# Side-chain swaps in an antibody Fv against integration host factor subunit beta

Target, bacterial integration host factor subunit beta: MIKSELVQKLVDENPHLFQKDIENIVGAILNEMGDALARGDRVELRGFGAFSIKNRPARVGRNPRTGEKVAVSEKYVPQFKAGKEIRERLNR

Starting Fv, with heavy (HC) and light (LC) chains each numbered sequentially: VH: DVQLVESGGGLVQPGGSRKLSCAASGFTFSKYPFHWVRQAPEMGLEWVAYIFNNGNTIYYGDTVKGRFTISRDNPKNTLFLQMTSLRSEDTAMYYCARPAPKPPRLRLDMAYWGQGTSVTVSS VL: NIMLTQSPSSLAVSAGERVTMSCKSTQSLSYSKDDNRNFAWYQQKPGQSPKLLIYWASKRYSGVPDRFTGSGSGTDFTLTINSVQPEDLAVYYCHQIYNNVTFGGGTKLEIK

Predicted structure:
Amino acid sequence: MIKSELVQKLVDENPHLFQKDIENIVGAILNEMGDALARGDRVELRGFGAFSIKNRPARVGRNPRTGEKVAVSEKYVPQFKAGKEIRERLNR
Amino acid sequence: DVQLVESGGGLVQPGGSRKLSCAASGFTFSKYPFHWVRQAPEMGLEWVAYIFNNGNTIYYGDTVKGRFTISRDNPKNTLFLQMTSLRSEDTAMYYCARPAPKPPRLRLDMAYWGQGTSVTVSS
Amino acid sequence: NIMLTQSPSSLAVSAGERVTMSCKSTQSLSYSKDDNRNFAWYQQKPGQSPKLLIYWASKRYSGVPDRFTGSGSGTDFTLTINSVQPEDLAVYYCHQIYNNVTFGGGTKLEIK
């Protein structure tokens, strides 16, 4: 499911709202989640799961073709941990 | 039969106030949203306001925000438009309108219209 | 604000002729491809209240003759009358509900 399909479903379920209002609501939710992660905060959604950031420190790796040492830069990666309800739905 | 009958128009001085009514019959009033739309003499249509079934969702046109208030009395099957700080530009025929019962989604269509009530703002 | 520009502002044709009129939006009225549910056409005959003619850009409302055809998407919409009848004398308005409600300025159709 892509974002536009979610928006369209919400429009269909909320016929009293303008299309733009639904778009703005979905956008505000996603922007706040992204802003929170960019600050290093967790996003916790009860009954669904949690989003957070992991720091992958800089390290020295190897070029698999030549065996030469290469620098691998520090990275921040997003991660999601599903809540109990979601894990149960996936394994039924 | 669906009937929408507007009333309360007339002559009013600039800066004055006027409350329009739209009396509805022939359908379950509380199940439908309503619009006010106006048309100045020899001009096009201008949307004024919208109110949802339960009165909790309200939208206004930019030209009337802060001056006009849409409301409804569901037990009395009546829609209202309270107008204040009236200007000559508010001179128009004022229509109430509601959407069609189909399609099932209650979008902002205007399938049923009243015959209008005339408001003239003049000194 | 979304503005709708209708053209021409007026036209006169003979009965039986094909008429095409245009409505252009300053912003796309579709969030997803092929979604035209935010656009409609209204007809207002002299001395009457407006009537819904075409909804969802291309669907004829109840009682509307097949000679009326709506088409277009996004920012460009067209109303076509394939064989104009004398009773089609009216002003035609386009209408959007994507963000707020706005009407176009109208196209006045006269029959020679």

All structures and binding outcomes here were computed, and none was measured.

## LC R37->H

Relative to the starting design, which served as the first reference, LC R37->H was predicted to be neutral for binding. In CDR-L1, the arginine had formed a salt bridge with target D12. The shorter histidine only grazed target Q8, while LC D35 gained a hydrogen bond to that glutamine. Either the new bond compensated or the salt bridge had contributed little. The reference kept R37.

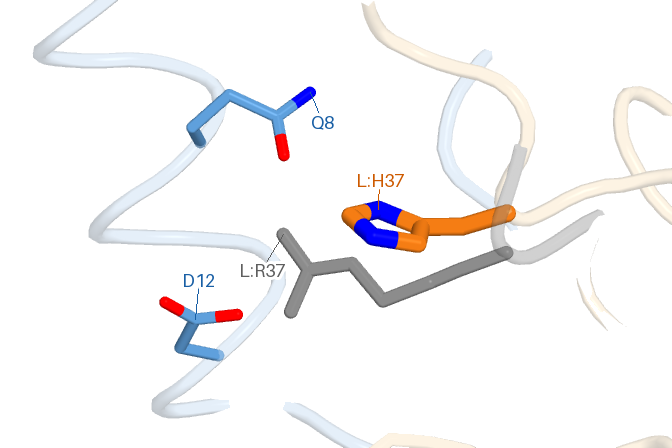
LC R37->H near target Q8 and D12, with the old side chain in gray, the new one in orange and target residues in blue. These views use one predicted model apiece and draw its polar contacts as dashes; the text follows the consensus of the predictions, so the two can differ.

## HC Y59->P

After HC Y59->P, the binder was expected to hold the target more loosely than the reference did. This CDR-H2 tyrosine had rested against target F18 and D21 and hydrogen-bonded to D21. The proline could not be placed reliably, but it has no group able to donate that bond and may also have strained the local backbone. The swap was dropped.

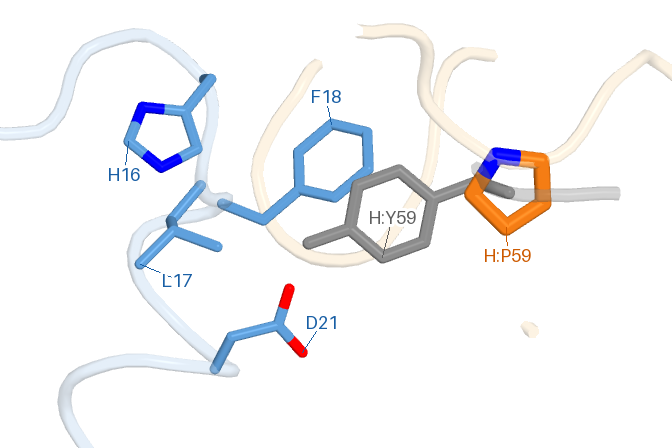
HC Y59->P with target H16, L17, F18 and D21.

## LC Y98->D

LC Y98->D was modelled as much looser than the reference. In CDR-L3, Y98 had made backbone-to-backbone hydrogen bonds with target Q19 and K20, lain against both residues and E23, and hydrogen-bonded to E23. The position of the aspartate was uncertain. Removing a broad ring and bringing a negative charge toward E23 were both plausible costs. Y98 stayed.

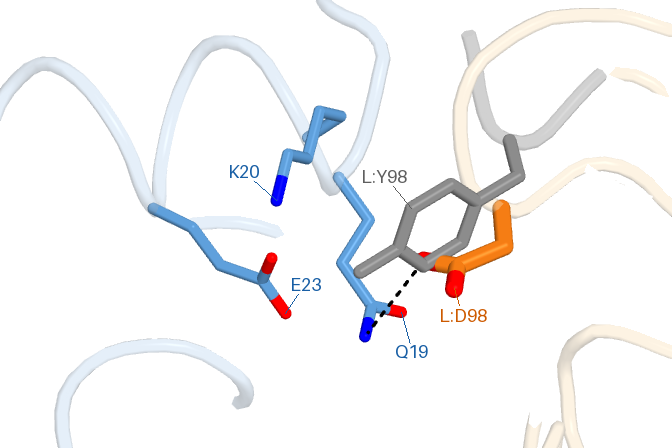
LC Y98->D with target Q19, K20 and E23.

## LC N38->Y

In the predictions, LC N38->Y appeared unfavorable to binding. The CDR-L1 asparagine had only brushed target Q19, and the tyrosine had no dependable modelled position. So light a contact did not explain the loss, although a bulky ring may have been hard to fit there. The variant was set aside.

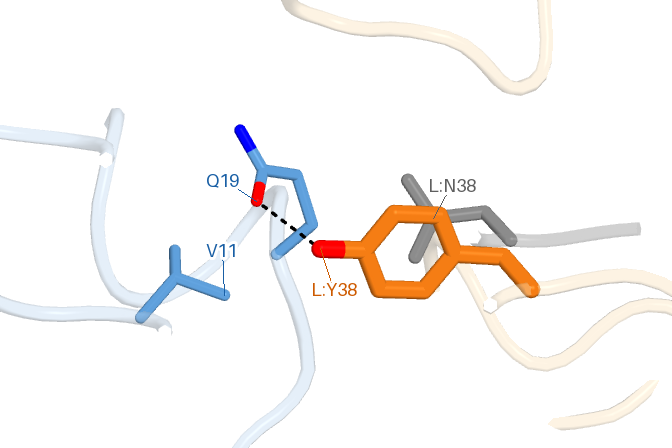
LC N38->Y with target V11 and Q19.

## HC Y59->R

The computed stability of the complex was essentially unchanged by HC Y59->R. Arginine gave up the tyrosine's contact with target F18 and replaced its hydrogen bond to target D21 with a salt bridge. Taken with the proline variant, this suggested that the position suited a long side chain able to reach a polar partner, aromatic or not. The reference retained Y59.

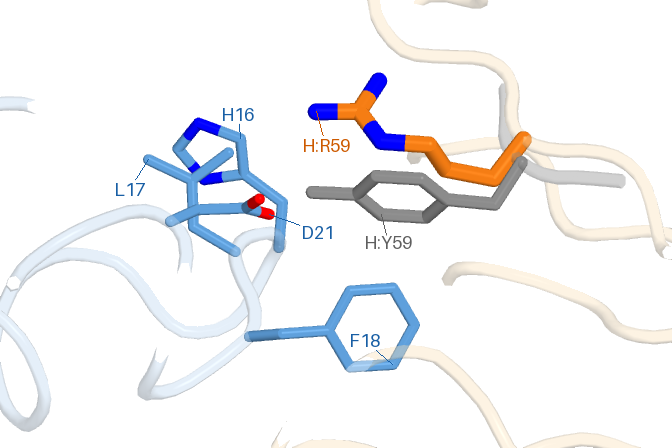
HC Y59->R with target H16, L17, F18 and D21.

## HC R107->T

For HC R107->T, the model expected binding to hold. The CDR-H3 arginine had leaned on target P15 and hydrogen-bonded to the backbone of target L17. Threonine still met P15 and bonded to the backbone of P15 and H16 instead. A small polar residue could apparently serve this target loop about as well as a long charged one. The swap was not adopted.

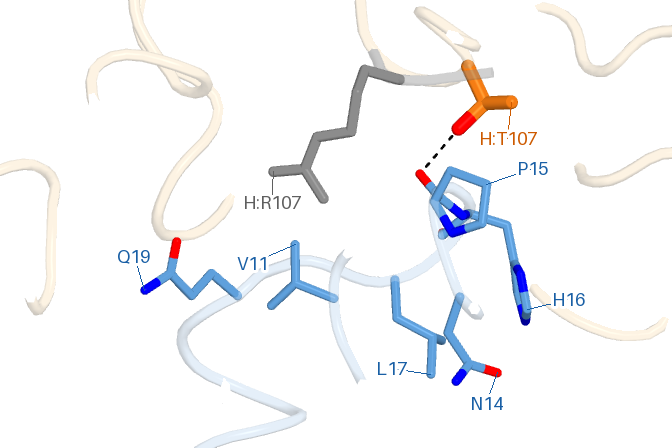
HC R107->T with target V11, N14, P15, H16, L17 and Q19.

## HC R107->W

HC R107->W was likely neutral for predicted binding, relative to the reference. Tryptophan kept the contact with target P15 but lost the hydrogen bond to the L17 backbone. Arginine, threonine and tryptophan all touched P15 and fared alike, implying that neither charge nor a particular hydrogen bond was essential here. R107 remained.

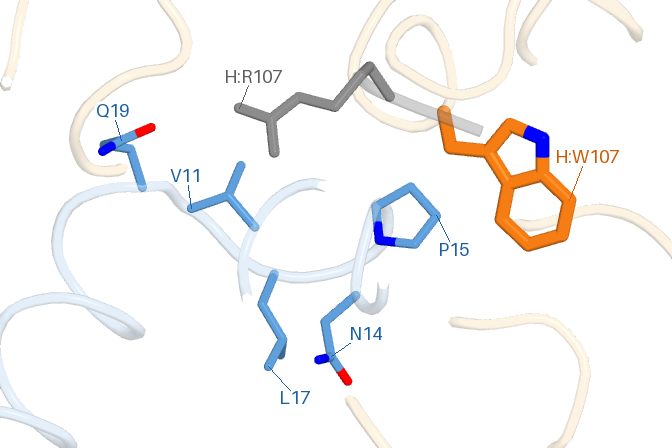
HC R107->W with target V11, N14, P15, L17 and Q19.

## LC Y98->F

With LC Y98->F, the modelled grip on the target was looser than that of the reference, though the loss was smaller than with aspartate. Phenylalanine keeps the ring but lacks the hydroxyl, the likely partner of target E23. Its placement was uncertain, so this was only an inference, but ring and hydroxyl both seemed to contribute. The tyrosine was kept.

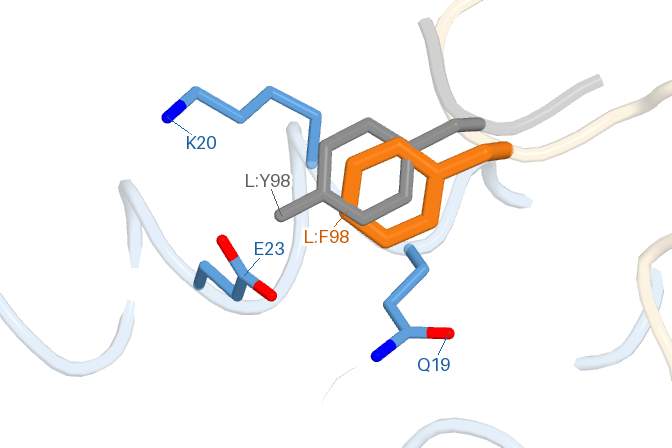
LC Y98->F with target Q19, K20 and E23.

## HC R105->L

HC R105->L was flagged as probably tighter than the reference in the predictions. The CDR-H3 arginine had lain against target V11, whereas leucine made no lasting contact with the target. Other residues shifted: HC R107 took up contact with V11, LC R37 settled against target Q8, and HC Y59 exchanged its hydrogen bond to target D21 for one to the H16 backbone.

The gain therefore seemed indirect, perhaps because removing a long, charged side chain let its neighbors fit better. This variant became the reference.

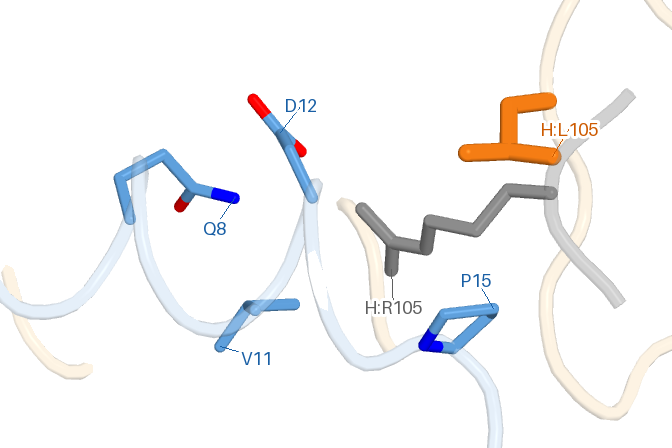
HC R105->L with target Q8, V11, D12 and P15.

## LC N99->D

Placed in the new reference, LC N99->D seemed inconsequential for computed binding. The CDR-L3 asparagine had touched target K20. Aspartate preserved that contact and added a salt bridge to the lysine, but it also sat close to the negative target D21. Attraction and repulsion may have cancelled, a common risk where opposite charges lie side by side. N99 stayed.

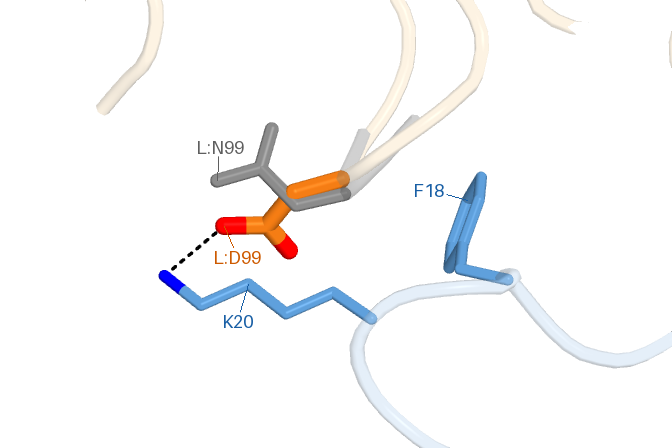
LC N99->D with target F18 and K20.

## LC I97->D

LC I97->D was predicted to destabilize the complex. At this CDR-L3 position, both isoleucine and aspartate made only glancing contact with target F18, so the contacts offered little explanation. The isoleucine may have helped to shape the loop carrying LC Y98, a role poorly suited to a small charged residue. The swap was discarded.

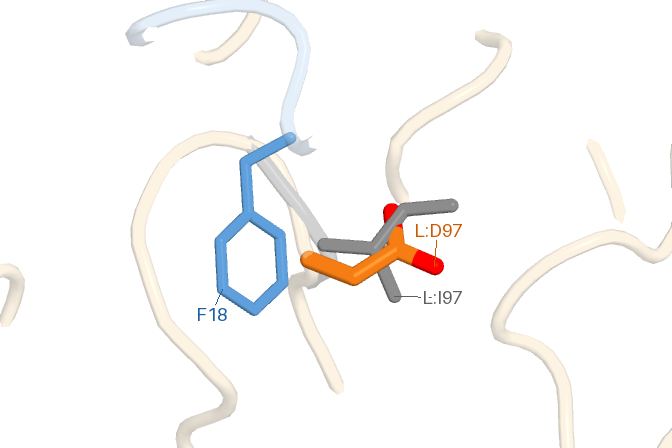
LC I97->D beside target F18.

## LC Y98->K

For LC Y98->K, the model expected binding to fall sharply. Lysine could in principle pair with target E23, but it would also approach the positive target K20, and its flexible chain offers no flat surface to match the tyrosine ring. The prediction did not settle on a position for it. The reference was unchanged.

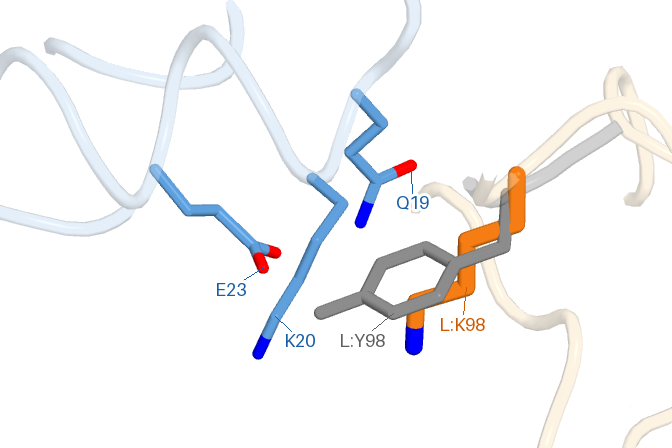
LC Y98->K with target Q19, K20 and E23.

## LC Y98->N

Relative to the reference, LC Y98->N was likely to be highly detrimental to modelled binding. Asparagine, too, could not be positioned with confidence. It is uncharged and can form hydrogen bonds, so charge alone could not account for the losses at this site. The size and shape of the ring lying across target Q19, K20 and E23 seemed to matter more. Y98 was retained.

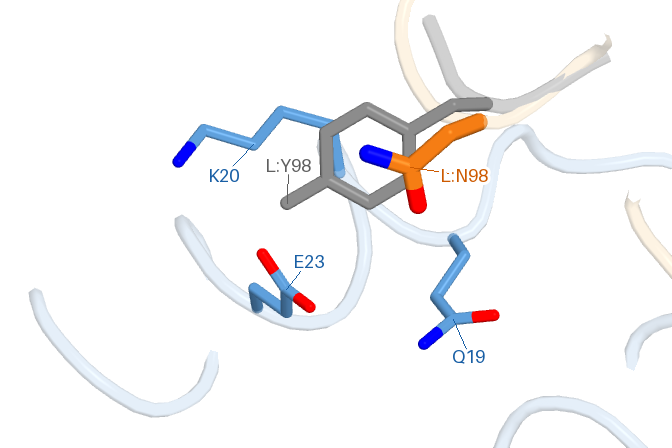
LC Y98->N with target Q19, K20 and E23.

## LC I97->L

After LC I97->L, the binder was predicted to hold the target less tightly than the reference did. Leucine made fuller contact with target F18 than isoleucine had, while HC Y59 lost its hydrogen bond to the target H16 backbone and returned to D21. Since both a charged and a hydrophobic replacement fared worse, the beta-branched shape of isoleucine may have been what suited this position. I97 was kept.

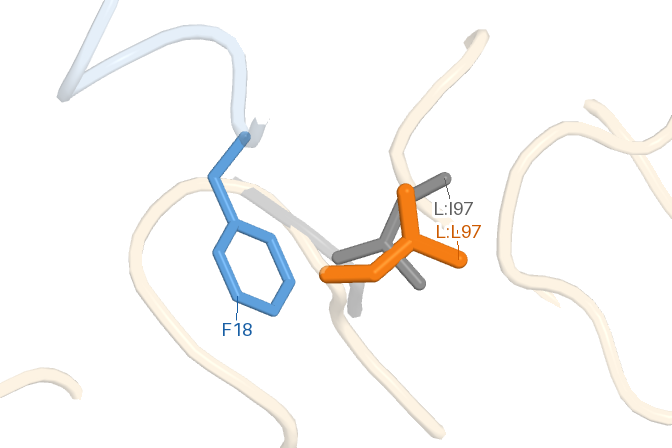
LC I97->L beside target F18.

## HC L108->F

HC L108->F came out of the modelling as probably tighter than the reference. Leucine at this CDR-H3 position had touched only target F18, whereas phenylalanine lay against H16, L17 and F18. The larger, flat side chain plausibly covered more of this loop, whose rings and nonpolar surface suit an aromatic partner. The variant, which also carried HC R105->L, became the reference.

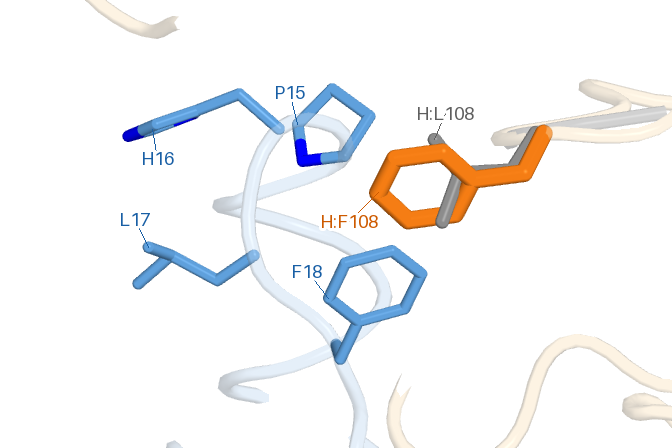
HC L108->F with target P15, H16, L17 and F18.

## LC Y98->R

In this reference, LC Y98->R appeared strongly unfavorable to predicted binding. Arginine kept the backbone hydrogen bonds to target Q19 and K20 and formed a salt bridge with E23. However, it lost the tyrosine's close fit against those residues and put a positive charge near K20.

Elsewhere, HC W47 gained contact with target F18 and LC Y31 with Q19, LC D35 lost its hydrogen bond to Q19, and HC Y59 switched from the H16 backbone to D21. Even with a salt bridge, a side chain without the ring was apparently a poor substitute. The swap was dropped.

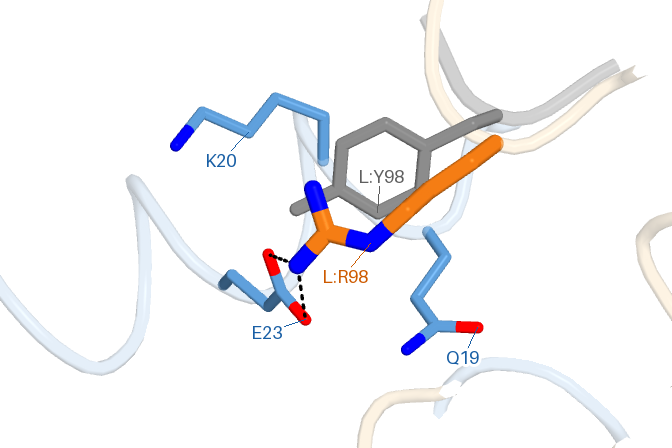
LC Y98->R with target Q19, K20 and E23.

## LC N100->G

LC N100->G left the modelled complex about as stable as the reference. In CDR-L3, asparagine and glycine each only skimmed target F18. Removing the side chain had no evident cost, suggesting that it contributed little to the interface. The reference kept N100.

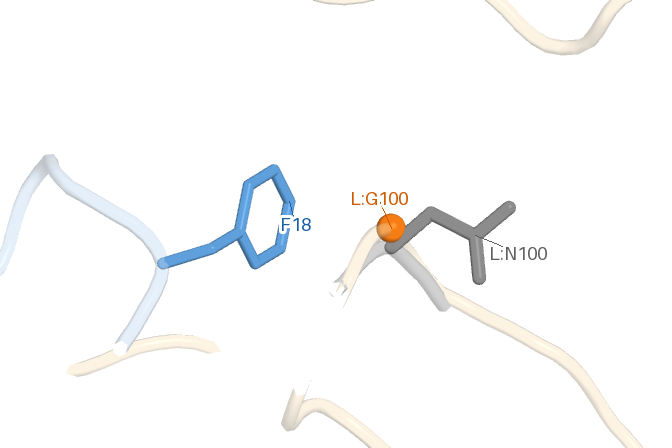
LC N100->G beside target F18.

## HC P104->E

For HC P104->E, binding was expected to stay level. Neither the proline nor the glutamate made persistent contact with the target. This part of CDR-H3 apparently tolerated both added charge and a freer backbone. The swap was not carried forward.

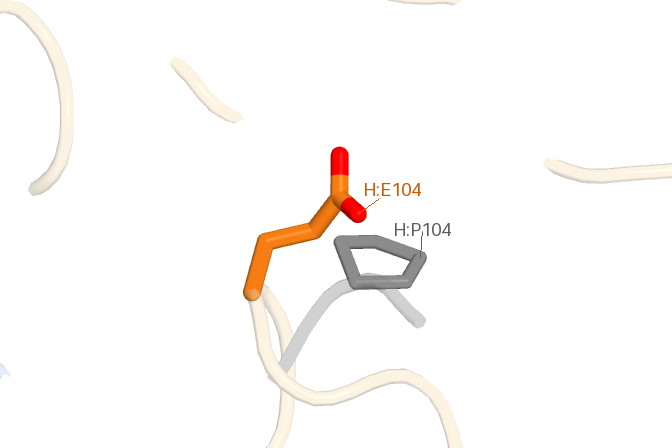
HC P104->E, with no target residue near enough to be drawn.

## The best design

The best design carried HC R105->L/L108->F and an unchanged light chain. It was predicted to bind far better than the starting Fv, with moderate confidence in the modelled interface.

Final sequence: VH: DVQLVESGGGLVQPGGSRKLSCAASGFTFSKYPFHWVRQAPEMGLEWVAYIFNNGNTIYYGDTVKGRFTISRDNPKNTLFLQMTSLRSEDTAMYYCARPAPKPPLLRFDMAYWGQGTSVTVSS VL: NIMLTQSPSSLAVSAGERVTMSCKSTQSLSYSKDDNRNFAWYQQKPGQSPKLLIYWASKRYSGVPDRFTGSGSGTDFTLTINSVQPEDLAVYYCHQIYNNVTFGGGTKLEIK

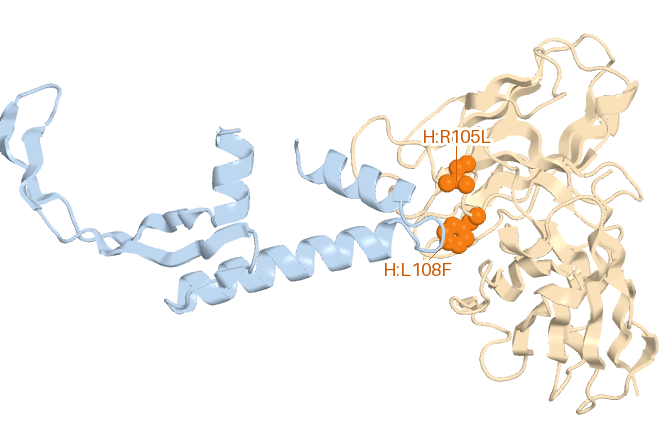
The whole final complex, with the target in pale blue, the binder in pale orange and the side chains that differ from the start as orange spheres.

## What the predictions favored against this target

The predictions favored aromatic side chains at two sites. LC Y98 lay across target Q19, K20 and E23, with backbone hydrogen bonds and a bond to E23. Phenylalanine was predicted to weaken binding there, and every non-aromatic replacement tried did so severely. At HC 108, phenylalanine was preferred to leucine against the target loop from H16 to F18.

Around that loop, HC 59 accepted tyrosine or arginine but not proline, and HC 107 accepted varied side chains that reached target P15. HC 105 did better with leucine than arginine, despite making no steady contact. HC F52 and T57 met target H16, LC V101 met F18, and LC Y31 lay along K3, S4, V7 and E23, but these binder positions were never varied.

The models also favored keeping isoleucine at LC 97 and asparagine over tyrosine at LC 38, which hydrogen-bonded to target Q19 in the final design, as did LC D35. New salt bridges to target K20, D21 or E23 brought no predicted gain, and losing the one to D12 brought no clear loss. The main thing to avoid was giving up the LC Y98 ring, even in exchange for a promising charge pair.